Mutating a minibinder against a VOC domain-containing protein

The target was a VOC domain-containing protein.

Target sequence: MYDHIGLRVRNLDASVRFYTAALAPLGHILCCKDETSAGLGPKGEPALWLYLDTTSTKGAAHIAFRANDHTAVARFHSEGLKAGGTDNGGAGPRADYGPTYYAAFLIDPDGNNIEAMSQ

Starting binder sequence: SPNAVVIEDADEGLHIAAIRFREDGKLSAFLVIQDLNGDPPEPREEKTFTTAEEMRAFLREQGLEEYADELVKVLEN

Here is the predicted structure of the unmutated complex.
């Protein structure tokens, strides 16, 4: 299990808005933020770190977050779209990944492929 | 002025974040209110405001007026 993941982001406030909105249905909160960084995750467990880097180019990461149920996956998608995300696959079954696999996908402000899934 | 304000009420298990951002040159605030005692935890409210007046009014409707002065700082400079 990973302790934390760091992403370089070109606009910290935009990314904080996106991730706070998209990850809230998964039980994550904005744990801390200053002018150049932010930490998100469960209370007291900031595991996703965003670092401001205005010189960063297009993001190329794929990150999948666990969701408790289909409703959380669907809300991840709808709230992230409202908060500056781009659609990359609506909430639904992904039978080619597994018989109970249910997922949604967003592109974050830097171009990273962000997934929420439950099974 | 702060770029984000976070308020935590441990007794109620409540987490409130206001995040300033700019979209098309407009200053805005994203407000998220989360009840951390849920199973699963879910946001109670997520909403965007462009004025402190609107944000205060919404916080009053939510019974959170005691936190409004601090939270609206993301919009007040």
């Amino acid at each position: 299990m990973y302790d934390h993941i760091g992403l370089r982001v070109r606009n910290l406030d935009a990314s904080v808005r996106f991730y706070t909105a998209a990850l809230a249905p998964l039980g994550h909160i904005l744990c801390c933020k200053d002018e150049t960084s932010a930490g998100l995750g469960p209370k007291g467990e900031p595991a996703l770190w965003l670092y401001l880097d205005t010189t960063s180019t297009k993001g190329a990461a794929h990150i999948a977050f666990r969701a408790n149920d289909h409703t959380a996956v669907a809300r991840f998608h709808s709230e992230g779209l409202k908060a500056g995300g781009t659609d990359n696959g609506g909430a639904g079954p992904r039978a080619d990944y597994g018989p109970t696999y249910y997922a949604a996908f967003l592109i974050d402000p830097d171009g990273n492929n962000i997934e929420a899934m439950s099974q | 002025s702060p770029n984000a304000v976070v308020i935590e009420d441990a007794d109620e298990g409540l987490h409130i974040a206001a995040i300033r951002f700019r979209e098309d040159g407009k200053l805005s605030a994203f407000l998220v209110i989360q009840d951390l005692n849920g199973d699963p935890p879910e946001p109670r409210e997520e909403k965007t405001f462009t004025t402190a007046e609107e944000m205060r009014a919404f916080l009053r409707e939510q019974g959170l007026e005691e936190y409004a002065d601090e939270l609206v700082k993301v919009l007040e400079n």

All structures and binding effects described here were computed rather than measured, and they may be mistaken.

Trial 1. The predicted outcome of A4I+F21W+E46D was a greatly destabilized complex. In the starting binder, A4 on the first strand had touched target K33, F21 on the second had rested against target R17, and E46 on the fourth had lain close to the like-charged target E79. The variant could not be placed reliably on the target. Bulkier side chains at 4 and 21 may have crowded the interface, and aspartate kept the negative charge at 46, but no single cause could be identified. The starting design was kept.

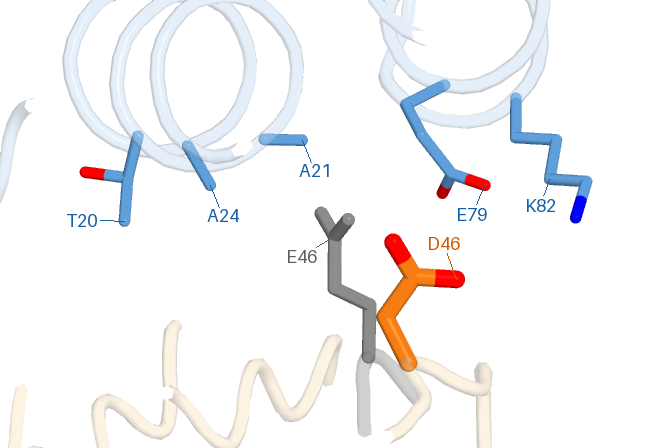
E46D near target A21, A24 and E79, with the old side chain in gray, the new one in orange and target residues in blue. Here and below, any dashes link polar atoms that lie close in one sampled model; the description keeps to bonds found in a majority of the models.

Trial 2. Following V6A+H15F+F30Y, the binder was predicted to bind much more weakly. Binder V6 had packed against target L30, while binder H15 had touched target I29 and L30 and hydrogen-bonded to the backbone of the latter. Binder F30, on the third strand, had met target R17 and A21. No dependable model of the new complex emerged. Alanine offers less packing surface and a phenylalanine side chain cannot make histidine's hydrogen bond, so either may have contributed. The mutations were discarded.

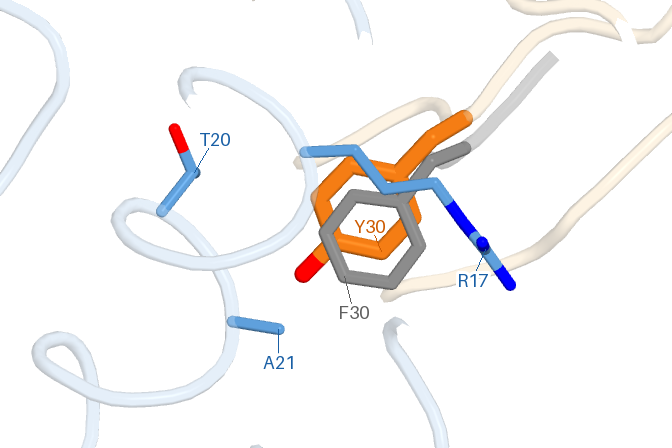
F30Y beside target R17, T20 and A21.

Trial 3. Q34L+L36H+E42Q seemed, in the prediction, to hurt binding badly. Binder Q34, on the third strand, had hydrogen-bonded to the backbone of target H28 and touched I29. In the following loop, binder L36 had leaned on target K43, and on the fourth strand E42 had formed a salt bridge with target R75. The variant's position was too uncertain to show contacts. Leucine lacks the amide of glutamine, and glutamine lacks the charge of glutamate, so lost polar interactions were a plausible cause. The starting design remained the best so far.

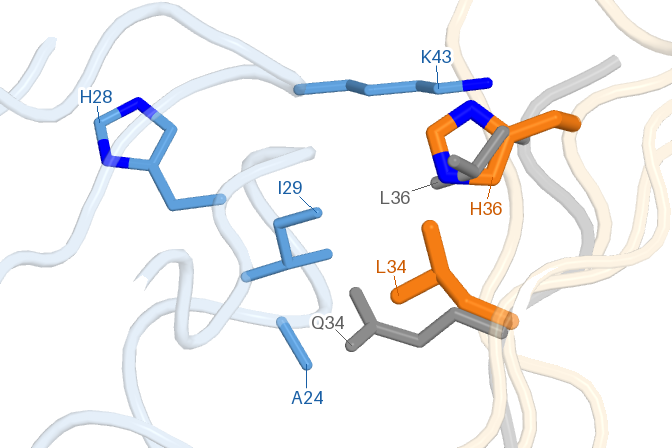
Q34L and L36H with target H28, I29 and K43.

Trial 4. According to the structural model, V6L+P43L+E46I increased binding. The longer binder L6 kept its contact with target L30 and also reached C32. Binder L43, on the fourth strand, covered target A24 and P25 as proline had. Binder I46 still touched target E79, now without a like charge, and also packed against A21. Relief of repulsion and broader nonpolar contact probably helped, although their shares could not be separated. This variant became the best design so far.

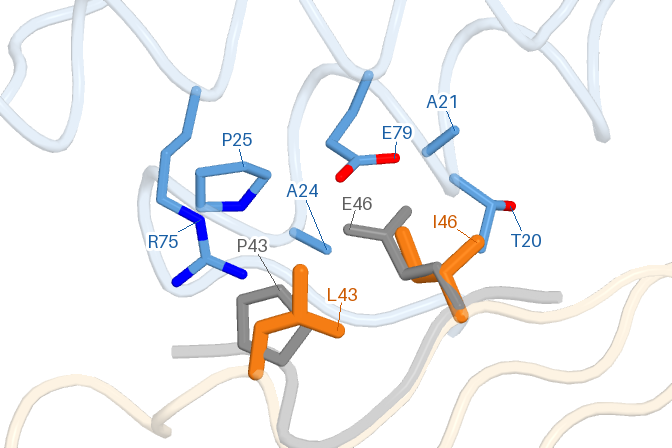
E46I and P43L facing target A21, A24, P25 and E79.

Trial 5. Per the model, G38P probably left recognition of the target about the same. Neither glycine nor proline made lasting contact with the target from this binder loop. Nearby, binder L36 and P41 came to touch target I29, while binder P40 left target N68. Binder H15 also picked up packing against target L30. The stiffer loop apparently traded contacts without a net benefit, and glycine was retained.

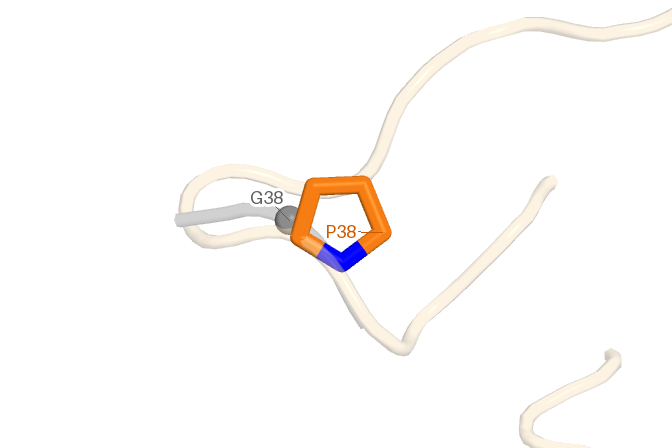
G38P, with no target residue close enough to be drawn.

Trial 6. L6V+H15N+L43P greatly weakened the predicted interaction. Binder V6 no longer reached target C32, and P43 touched the same target residues as leucine had. Binder N15 stayed against target I29 but lacked histidine's hydrogen bond to the backbone of target L30, perhaps because asparagine was too short. Binder I46 also lost target A21. New hydrogen bonds from binder N3 to target D13 and from binder Q34 to the backbone of target A24 evidently did not compensate. The trial 4 design stayed in place.

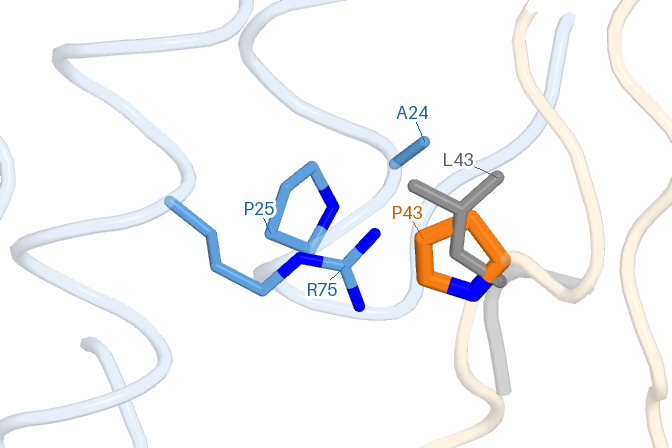
L43P next to target A24, P25 and R75.

Trial 7. The predicted outcome of L14V+H15Q+F30L was a more stable complex. Binder position 14, on the second strand, had no persistent target contact before or after. Binder Q15 preserved both the packing on target I29 and the hydrogen bond to the backbone of target L30, consistent with glutamine reaching farther than asparagine. Binder L30 kept only target R17, whereas phenylalanine had also touched T20 and A21. Elsewhere, binder N3 hydrogen-bonded to target D13, binder I19 met target R17 and binder L36 met target I29, while binder P40 left target N68. A smaller residue at 30 may have let the sheet settle differently, but no mutation was tested alone. All three were carried forward.

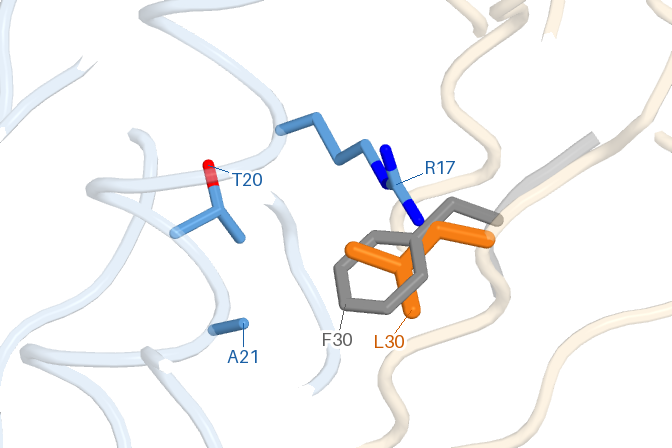
F30L opposite target R17, T20 and A21.

Trial 8. Following L6V+F21E+L30I, the binder was expected to bind far more weakly. Binder V6 again fell short of target C32, while binder I30 touched target R17 as leucine had. Binder E21 formed a salt bridge with R17, but binder E23 lost its own bridge to that arginine, and binder I19 lost target L30. The new ion pair thus seemed merely to replace an existing one, at the price of an aromatic ring. The trial 7 design was retained.

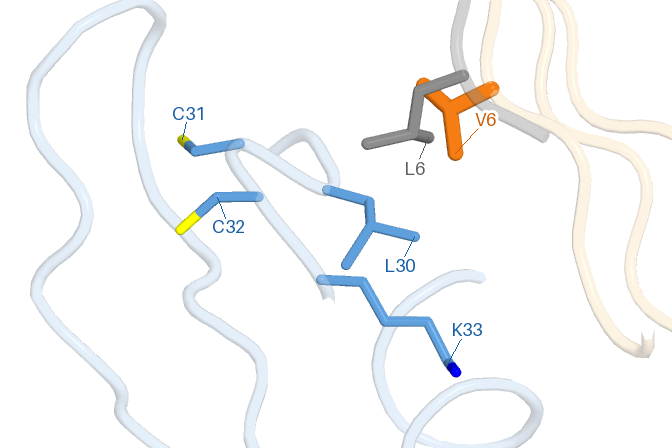
L6V alongside target L30, C31, C32 and K33.

Trial 9. N3V appeared to hurt predicted binding. In the loop at the binder's N-terminus, N3 had both touched target D13 and hydrogen-bonded to it. Valine kept the touch but lost the bond. A carboxylate is better served by a hydrogen-bond donor than by a hydrocarbon, which probably explained the decline. Asparagine was kept.

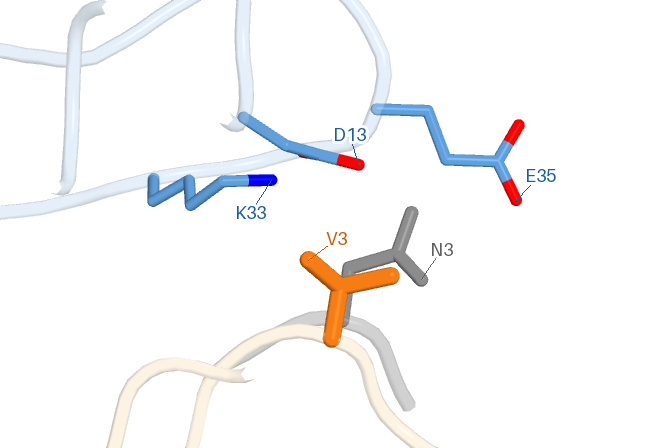
N3V near target D13, K33 and E35.

Trial 10. According to the structural model, N3R+I19W+Q34L sharply decreased binding, and no trustworthy arrangement of the complex was found. Binder I19, on the second strand, had been nestled among target V16, R17, T20 and L30, where tryptophan may have been too large. Binder L34 could not reproduce glutamine's hydrogen bond to the backbone of target H28. Arginine at binder position 3 could in principle have paired with target D13, but its effect could not be judged in this company. None was adopted.

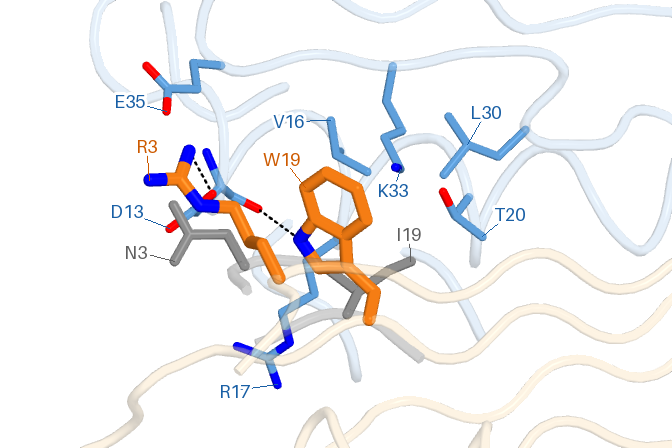
I19W and N3R with target D13, V16, R17, T20 and L30.

Trial 11. Per the model, F21E probably impaired recognition severely. Binder E21 still lay against target R17, this time without a salt bridge. As in trial 8, binder E23 lost its bridge to R17 and binder I19 lost target L30, so this mutation alone was enough to produce both losses. The phenyl ring may have held the arginine in a position that suited E23. Phenylalanine stayed.

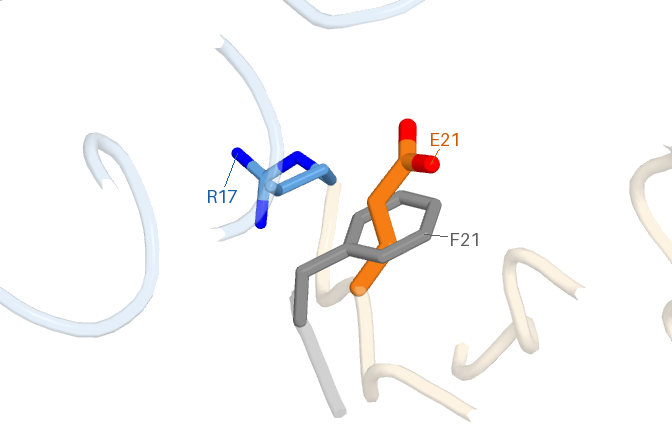
F21E beside target R17.

Trial 12. I46L weakened the modelled interaction. Binder I46 had touched both target A21 and E79, whereas leucine touched only A21. Because the two side chains are isomers, the difference probably lay in shape, with isoleucine's branch near the backbone fitting this site better. Isoleucine was retained.

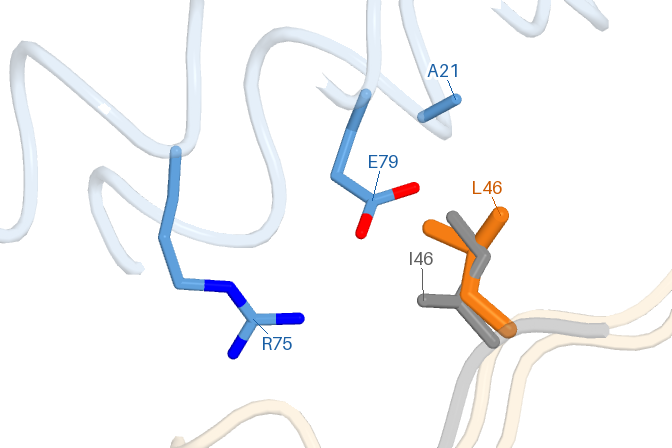
I46L among target A21, R75 and E79.

Trial 13. The computed outcome of F21R+P40L+I46K was a strongly destabilized complex, with no reliable placement of the binder. Arginine replaced the binder ring that had rested on target R17, probably bringing like charges together. Leucine replaced the rigid loop proline that had touched target G27. Lysine at binder position 46 might have attracted target E79, but could have sacrificed isoleucine's fit against A21. These effects could not be disentangled, and the trial 7 design remained the best so far.

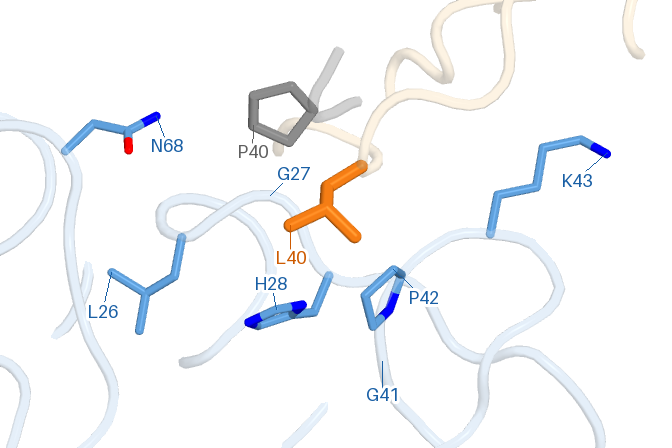
P40L, laid onto the earlier design's pose, near target G27, H28 and N68.

Trial 14. Following L6R+P40V+L43Y, the binder was predicted to bind more weakly. Binder R6 kept target L30, exchanged C32 for C31 and hydrogen-bonded to the C31 backbone. Binder Y43 extended beyond target A24 and P25 to R75. However, binder V40 gave up proline's contact with target G27 and only grazed N68, and binder I19 lost target L30. The added contacts apparently did not offset these losses or the cost of placing a charge against a nonpolar patch. The variant was set aside.

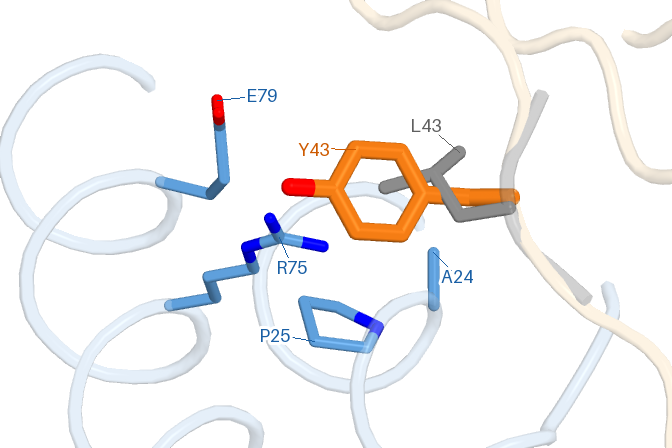
L43Y with target A24, P25, R75 and E79.

Trial 15. A4L seemed to help binding in the prediction. Alanine on the binder's first strand had touched only target K33, while leucine also reached target L30. Binder L6 lost target C32, and binder I19 lost target V16 and L30. The gain despite these losses suggested that covering target L30 from position 4 was valuable, and that the C32 contact was dispensable. This variant became the best design so far.

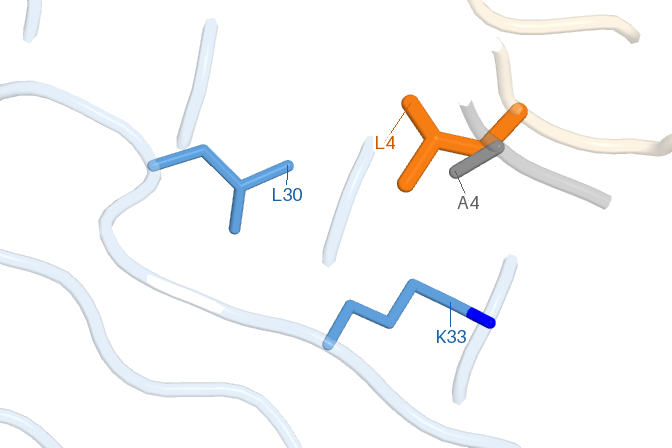
A4L against target L30 and K33.

Trial 16. According to the structural model, I19T+E23D+L43I greatly decreased binding. Binder I19 had packed against target R17 and T20, but the smaller, polar threonine only brushed V16 and R17. On the same strand, binder D23, a methylene shorter than glutamate, lost the salt bridge to target R17. Binder I43 kept leucine's contacts with target A24 and P25. The damage therefore probably arose around R17, though neither mutation there was isolated. The variant was rejected.

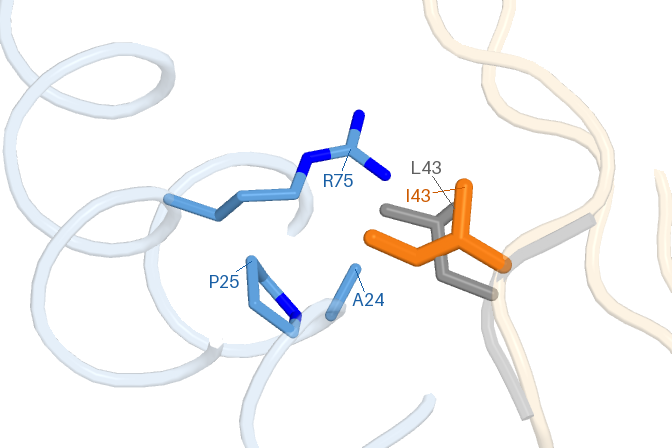
L43I facing target A24, P25 and R75.

The best design overall came from trial 15. It carried A4L+V6L+L14V+H15Q+F30L+P43L+E46I and was predicted to bind far better than the starting design, with a confidently modelled interface.

Final binder sequence: SPNLVLIEDADEGVQIAAIRFREDGKLSALLVIQDLNGDPPELREIKTFTTAEEMRAFLREQGLEEYADELVKVLEN

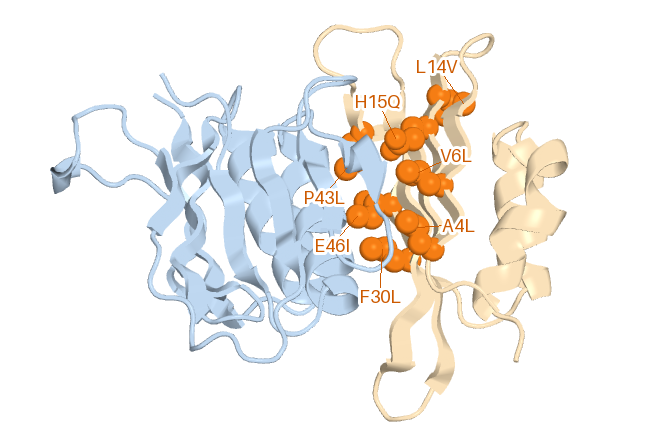
The final complex, with the target in pale blue, the binder in pale orange and the side chains that differ from the start as orange spheres.

For this target, the predictions favored a binder sheet bearing mostly aliphatic side chains: leucines at 4 and 6 over target L30, isoleucine at 19 against target R17 and T20, leucine at 43 over target A24 and P25, and isoleucine at 46 between target A21 and E79. At target R17, they favored the ring of binder F21 together with a salt bridge from E23. Other polar contacts in the best design joined binder N3 to target D13, binder E8 to target K43, and binder Q15 and Q34 to the backbone of target L30 and H28, respectively.

Single mutations gave the firmest evidence, supporting N3, L4, F21 and I46 and arguing against valine at 3, glutamate at 21 and leucine at 46. More tentatively, since these changes came in groups, the predictions argued against a negative charge at binder position 46, a bulky or polar residue at 19, shorter polar side chains at 15 and 23, and loss of the amide at 34.